The binder covers a patch of flavodoxin made up of a helical stretch and the loops beside it. Structures and changes in binding all come from a computational model, and none is measured.

Target sequence: MKSIVVYYSLEGNTKYAAEKIAEMIGADLLELKPVKDYPTGKVSKFFWGGKSAVMAETPDLEPYEFDKDLYERIIIGFPIWASNITPPIRTFIKENDIRDKKIAVFACQGGSGAEKAFEKLKAFIGVDSFEKEMILIDPKRRPSEENENKIEEFCEVM

Starting binder sequence: QSEEERRAEYLYEEFSDLVEDNDYTLEYFSATLTKNGDFFVELKVTDDDTGEEIEMELTIYFPYFN

Predicted starting complex, target first:
Amino acid sequence: MKSIVVYYSLEGNTKYAAEKIAEMIGADLLELKPVKDYPTGKVSKFFWGGKSAVMAETPDLEPYEFDKDLYERIIIGFPIWASNITPPIRTFIKENDIRDKKIAVFACQGGSGAEKAFEKLKAFIGVDSFEKEMILIDPKRRPSEENENKIEEFCEVM
Amino acid sequence: QSEEERRAEYLYEEFSDLVEDNDYTLEYFSATLTKNGDFFVELKVTDDDTGEEIEMELTIYFPYFN
């Protein structure tokens, strides 16, 4: 089964997980890159990132190549901002109708909110369920055996 | 004043300054230390230009708090 991992990452946690998943299951990788970078200042990154997510923004992305007809499974990864879908993922879904694919999702969070974000993502894509859901606690910033075990379990039977 | 209270007050001051400088009103702010050493922040702002209210919950890591 041909799979692709489509992800957005600001600080590398989601990128770390995405690369590991792709290596373990032999999937392609697509990193979404917004044309306008999100702030990286102390409180400003959290406020402006959080606001953009709550406002359901759909930022412009740098050009990317994606042919959904090459894939049977799409794996979507993003960091959790304010319990919401991270805006670059919204743009990707708006530009690409993937409702006919097997969809799995993973998120990286510092605390909470991934479950709410996944429910919003199901509604935004227009599907009732995902094949798999995985929630990690900052796997690059806070390495742990628990995160690694979750990644291994997520990759099983894929 | 505990170290946790000092750090929470710093976050309040930084967020308050940021939102006021950008024409928002800070209506609510709460910062609570999590088990991981991060802060769980709840806040509500009003956009002074549009009147729109925005509520957020954030998990904030500052290297200077660790």

The binder meets this surface with a helix, three strands and their loops. Edits are always to the binder, and the starting sequence serves as the first best design so far.

## Trial 1

True or false: the E14F/V19I/E52Q variant would outperform the starting design in binding the target.

Prediction: False, it would underperform badly. In the starting design, E14, V19 and E52 rest against target V43, F47 and M55, respectively. The variant cannot be placed reliably on the target, so its contacts are unknown and no single edit can be blamed.

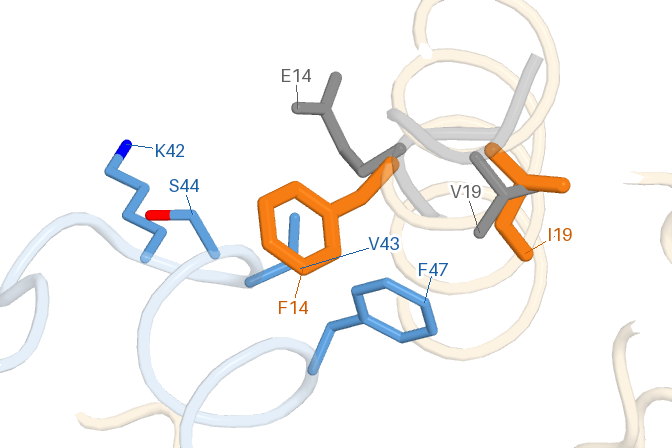
E14F and V19I overlaid on the earlier pose near target V43 and F47, with old side chains gray, new ones orange and target residues blue. Dashes in these pictures mark polar contacts in a single prediction; the text goes by what most predictions agree on, which may be fewer bonds.

## Trial 2

With Y24E/F40N/V45M, is binding to the target tightened or loosened?

Prediction: Greatly loosened, by the look of it. Binder Y24 lies against target W48 and K51, binder V45 meets target F47, and binder F40 only grazes target S112. No dependable pose emerges for the variant. Trading a ring for a charge beside tryptophan may be costly, though that edit is not tested alone.

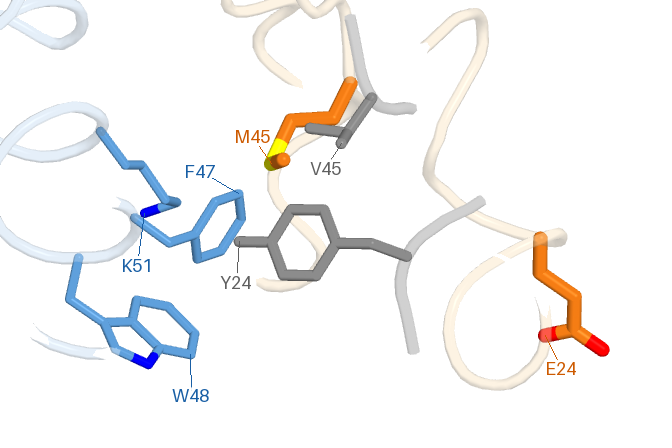
V45M and Y24E overlaid on the earlier pose near target F47, W48 and K51.

## Trial 3

Where does the F65L variant stand relative to the best design so far?

Prediction: Ahead in modelled binding, so F65L is kept. Neither side chain touches the target consistently. Elsewhere, binder L58 gains packing on target A82, while several contacts disappear, including binder D38's salt bridge to target R141. The contacts do not explain the gain.

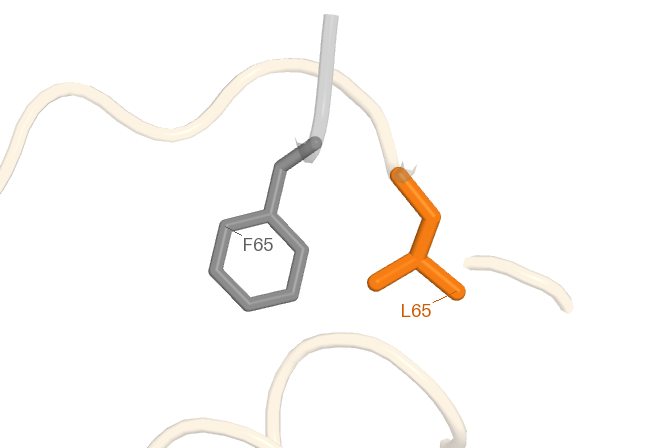
F65L, with no target residue close enough to be drawn.

## Trial 4

Describe the change in predicted affinity resulting from F15Y/F40Y/I54V.

Prediction: It falls sharply. Before the edits, binder F15 sits on target V43 and F47, binder I54 sits on target K51 and M55, and F40 has no lasting contact. The variant's position is uncertain. An added hydroxyl or a shortened side chain could disturb the nonpolar packing, but the effects cannot be separated.

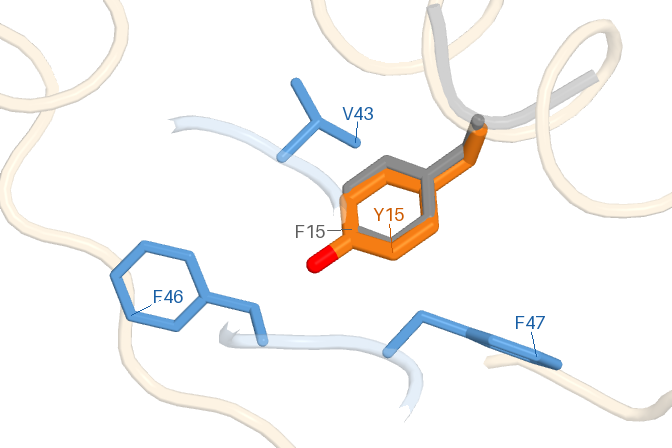
F15Y with target V43, F46 and F47.

## Trial 5

Would you expect L18F to help this binder engage the target?

Prediction: Yes, it should help, and it is carried forward. Leucine on the binder's helix touches target V43, S44 and F47; phenylalanine keeps these and also reaches target W48. The larger ring probably covers this aromatic surface better, although binder E14 and F15 give up some packing. Binder E57 also gains a hydrogen bond to target S83.

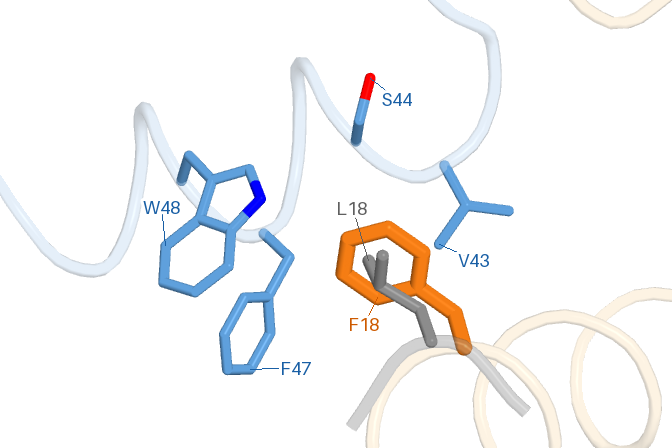
L18F with target V43, S44, F47 and W48.

## Trial 6

State how D38N/E52K/Y64I alters the interaction between binder and target.

Prediction: The modelled interaction is diminished. Binder N38 replaces a salt bridge to target R142 with hydrogen bonds to target G110, R141 and R142. Position 52 stays against target M55. Binder I64 loses tyrosine's hydrogen bonds to target D138 and R142 and its packing on D138 and R141, a plausible but unproven cause of the decline.

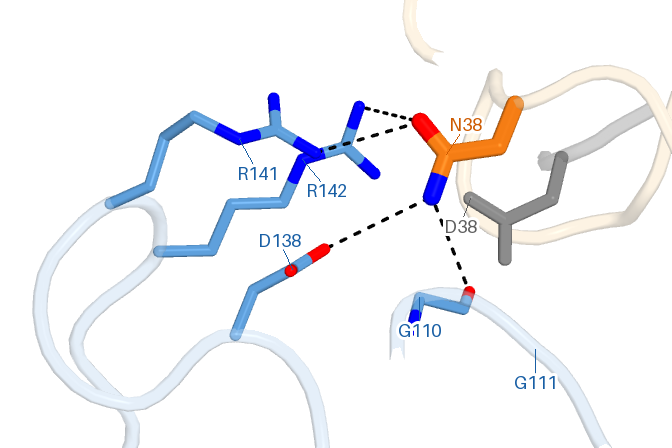
D38N with target G110, G111, D138, R141 and R142.

## Trial 7

True or false: the Y61D variant would outperform the best design so far.

Prediction: False, it would underperform. In the binder's last loop, Y61 lies against target R142. Aspartate instead forms salt bridges with target K45 and R141, while binder Y64 loses its hold on target D138 and its packing on R141. The new charge pairs apparently do not repay the loss of the ring and the disturbance to its neighbor.

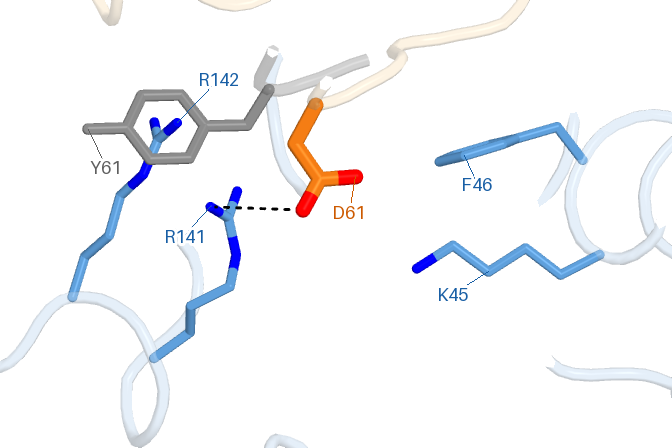
Y61D with target K45, F46, R141 and R142.

## Trial 8

Does V19L/Y64Q/N66W tighten or loosen binding?

Prediction: Seemingly neither, and the edits are not kept. Binder L19 meets target F47 as valine does, and position 66 still only brushes target K42. Binder Q64 gives up tyrosine's hydrogen bonds but packs against target F46 and R141, so gains and losses may cancel.

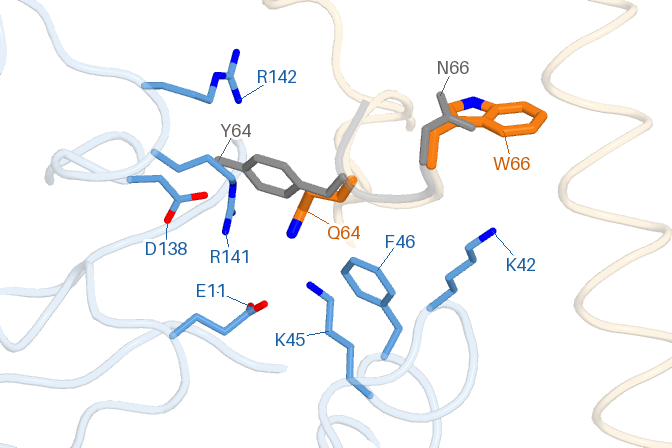
Y64Q and N66W with target K42, F46, D138, R141 and R142.

## Trial 9

How does V19Y/N22V/E57W compare with the best design so far in binding the target?

Prediction: It lands far behind. Binder V19 and N22 rest on target F47 and W48, while binder E57 hydrogen-bonds to target S83 and pairs with K116. The variant has no trustworthy pose. Tryptophan cannot reproduce that salt bridge, though the helix edits could matter as much.

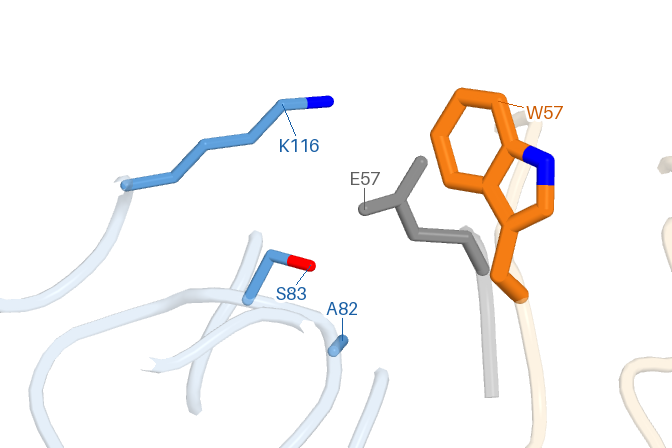
E57W overlaid on the earlier pose near target A82, S83 and K116.

## Trial 10

What happens to predicted affinity with E14I/N22F/Y24L?

Prediction: It drops steeply. Binder E14 hardly reaches target V43, but N22 contacts target W48, and Y24 contacts target F47 and W48. The model finds no convincing placement for the variant. Simply making these positions more hydrophobic does not appear to suit the aromatic patch.

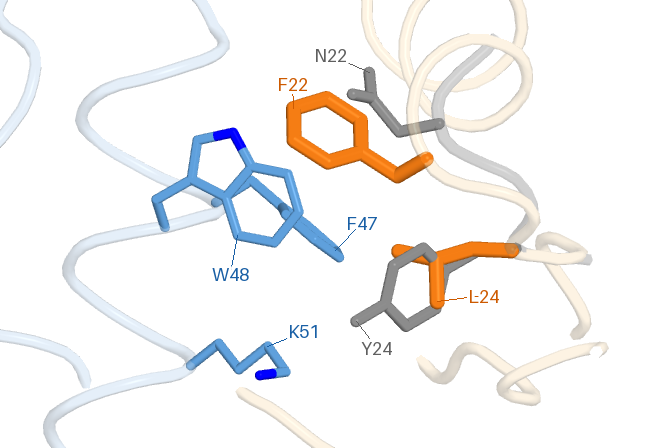
Y24L and N22F overlaid on the earlier pose near target F47, W48 and K51.

## Trial 11

Would you expect F40L/E55P/L65R to improve engagement?

Prediction: No, it should hinder engagement severely. Binder L65 now packs on target K42 and hydrogen-bonds to it through the backbone; arginine loses both contacts, perhaps repelled by the lysine. Binder positions 40 and 55 have little contact before or after, but proline may distort the third strand, where E57 loses target S83.

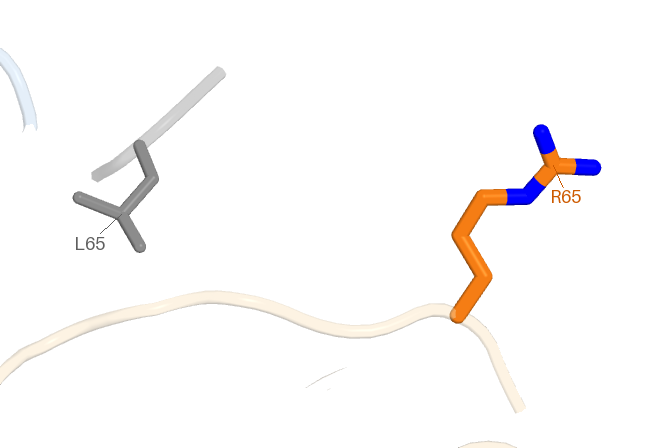
L65R, with the old binder overlaid on the new pose and no target residue close enough to be drawn.

## Trial 12

State how L43K alters the interaction with the target.

Prediction: The computed interaction is greatly diminished. Binder L43, on the second strand, packs against target F47, and lysine alone is enough to leave the binding pose unresolved. A charge is probably poorly tolerated in this nonpolar spot, whether at the interface or within the binder's own fold.

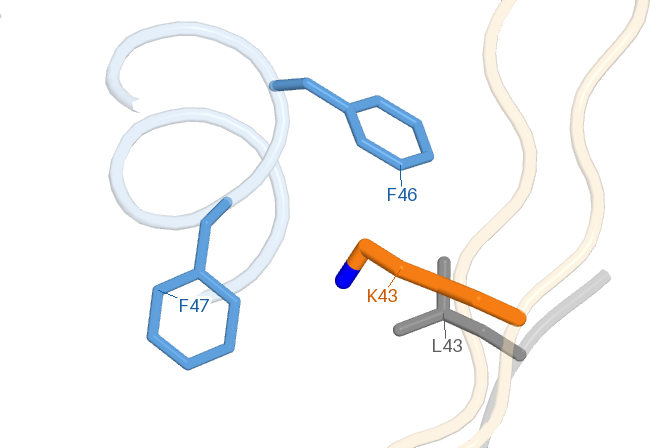
L43K with target F46 and F47.

## Trial 13

True or false: Y10W/N36M/N66Q would outperform the best design so far.

Prediction: False, the two would roughly tie, so nothing is kept. Binder position 10 makes no stable contact either way. M36 loses a faint touch on target G111 and R142, and Q66 gains a backbone hydrogen bond to target K42. These peripheral changes seem to matter little overall.

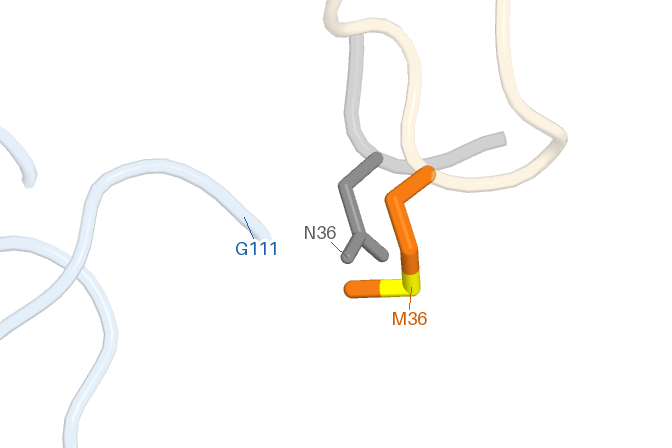
N36M with target G111.

## Trial 14

With D38S/Y61W/Y64E, is binding tightened or loosened?

Prediction: Tightened, by the look of it, and all three edits are kept. Binder S38 trades a salt bridge for hydrogen bonds to target R142 and the G110 backbone. W61 extends tyrosine's packing on target R142 to R141. E64 gives up tyrosine's hydrogen bonds but forms salt bridges with target K45 and R141 and packs on F46, despite the nearby negative charges of target E11 and D138. A broad ring and an acid plausibly suit this basic edge, but the credit belongs to the set.

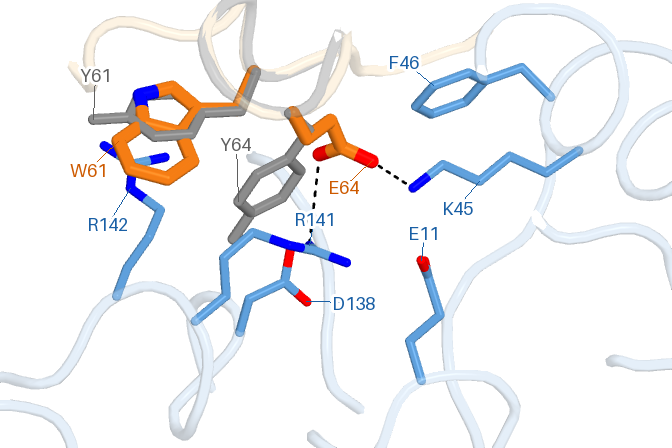
Y64E and Y61W with target K45, F46, D138, R141 and R142.

## Trial 15

Where does Y24W/I54K/I60L stand relative to the best design so far?

Prediction: Far behind in modelled binding. Binder Y24 covers target F47 and W48, binder I54 lies along target K51, and I60 meets target F46. The variant settles into no reliable pose. Placing lysine beside target K51 may be unfavorable, as may reshaping either aromatic contact.

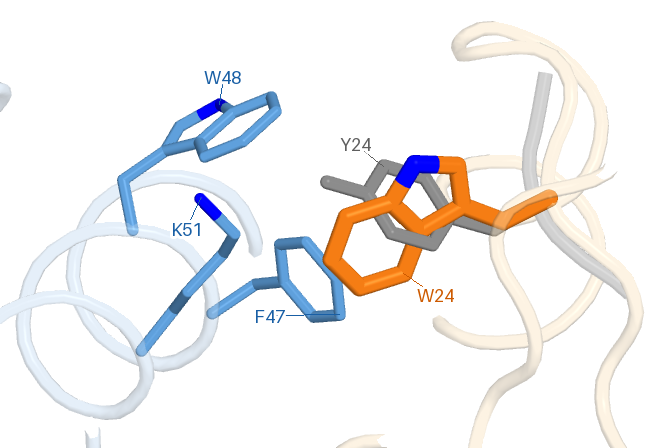
Y24W overlaid on the earlier pose near target F47, W48 and K51.

## Trial 16

Describe the change in predicted affinity resulting from I54A/E64D/N66G.

Prediction: It falls a long way. Binder A54 only skims target K51, where isoleucine packs. The shorter D64 keeps the salt bridge to target R141 but loses the one to K45, along with packing on F46. G66 no longer brushes target K42. Lost reach may be the shared problem.

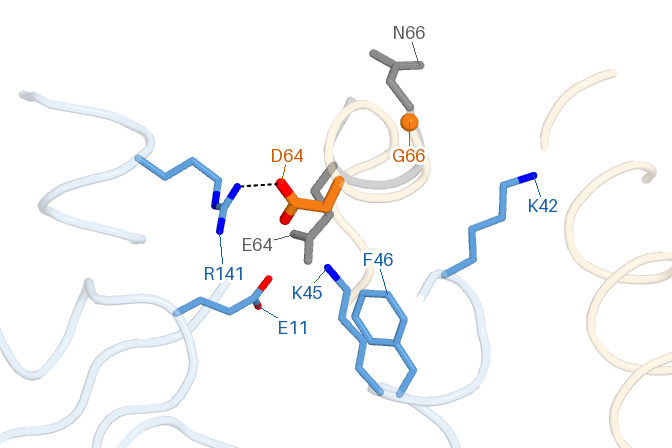
E64D and N66G with target K42, K45, F46 and R141.

## Trial 17

Would you expect F40D/T59N/P63D to help the binder engage the target?

Prediction: Yes, it should help, and the set is carried forward. Binder D40 hydrogen-bonds to target S112, which phenylalanine merely grazes. N59 keeps threonine's contacts and adds a hydrogen bond to the target G111 backbone. D63, replacing a proline with no stable contact, pairs with target R141 and R142, while binder E64 lets go of R141. Each edit supplies a polar partner, though none is tested alone.

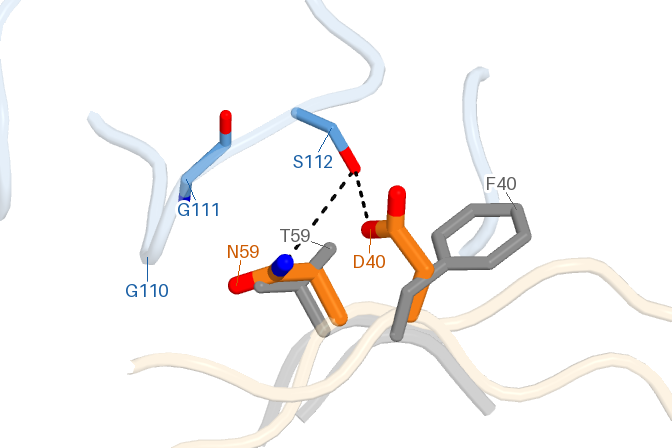
T59N and F40D with target G110, G111 and S112.

## Trial 18

How does F18V/E52I/N59Y alter the interaction?

Prediction: The modelled interaction is diminished. Binder V18 keeps only target F47, losing V43, S44 and W48, which fits the earlier benefit of a large ring here. Y59 loses the hydrogen bond to target G111, and binder D40 loses its bond to target S112. I52 gives up a marginal touch on target M55. The blame may be shared.

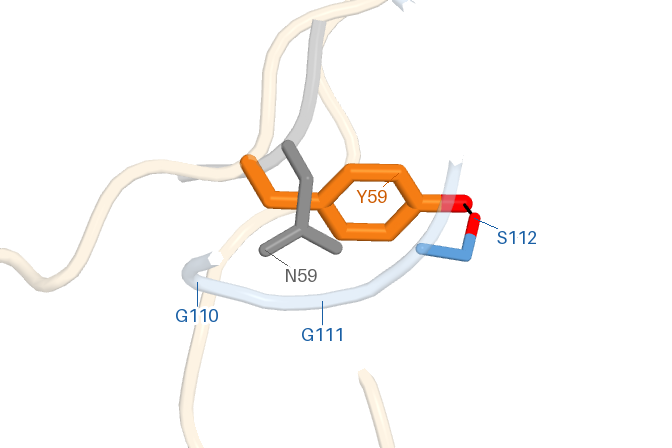
N59Y with target G110, G111 and S112.

## Trial 19

True or false: the E64F variant would outperform the best design so far.

Prediction: False, it would underperform. Phenylalanine packs on target F46 and R141 and removes the like-charge pairing with target E11 and D138. However, it forfeits the salt bridge to target K45, and binder D63 loses its bridge to target R141. In this design, those charge pairs seem worth more than the added packing.

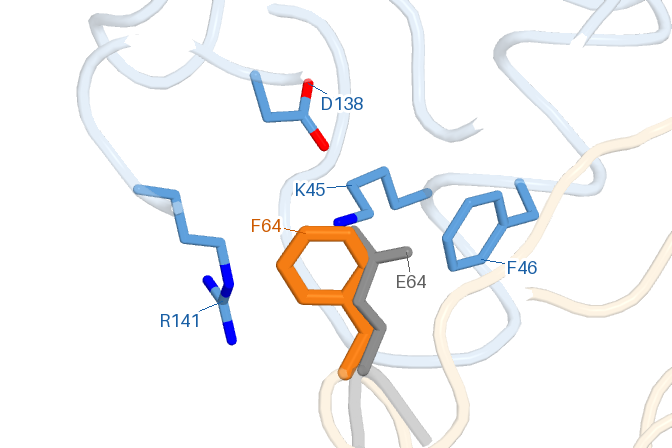
E64F with target K45, F46, D138 and R141.

## What the target asks of a binder

The best design overall comes from trial 17 and carries L18F, D38S, F40D, T59N, Y61W, P63D, Y64E and F65L. It has a confidently modelled interface and is predicted to bind far better than the starting design.

Final binder sequence: QSEEERRAEYLYEEFSDFVEDNDYTLEYFSATLTKNGSFDVELKVTDDDTGEEIEMELNIWFDELN

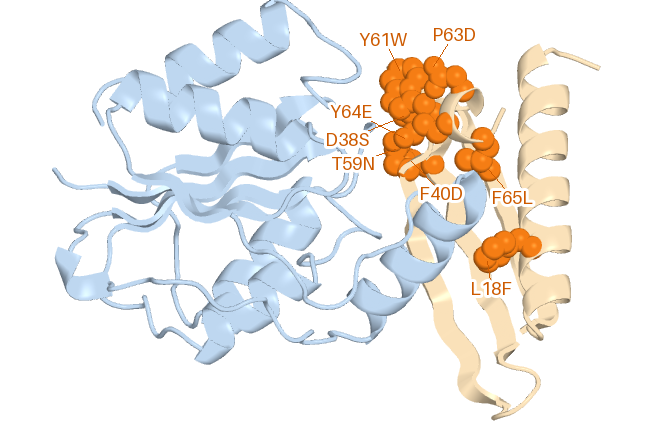
The final complex, with the target pale blue, the binder pale orange and side chains that differ from the start shown as orange spheres.

The predictions favor nonpolar cover for target V43, F46, F47 and W48. Binder F15, F18, V19, Y24, V45, M56, L58, I60 and L65 provide it, with I54 alongside target K51. Single edits support phenylalanine over leucine at binder position 18, and the reverse at 65.

Around the target's loops, they favor polar partners: binder N36, D40 and N59 for target G110, G111 and S112. The target's basic residues are met by acids, with binder E57 at K116, D63 at R141 and R142, and E64 at K45. Binder position 61 does better with an aromatic ring against target R142. Most of these choices are supported only as groups or by their contacts.

The predictions argue against lysine at binder position 43, aspartate at 61 and phenylalanine in place of E64. More tentatively, they discourage replacing binder Y24 or I54, since every combination that does so fares far worse.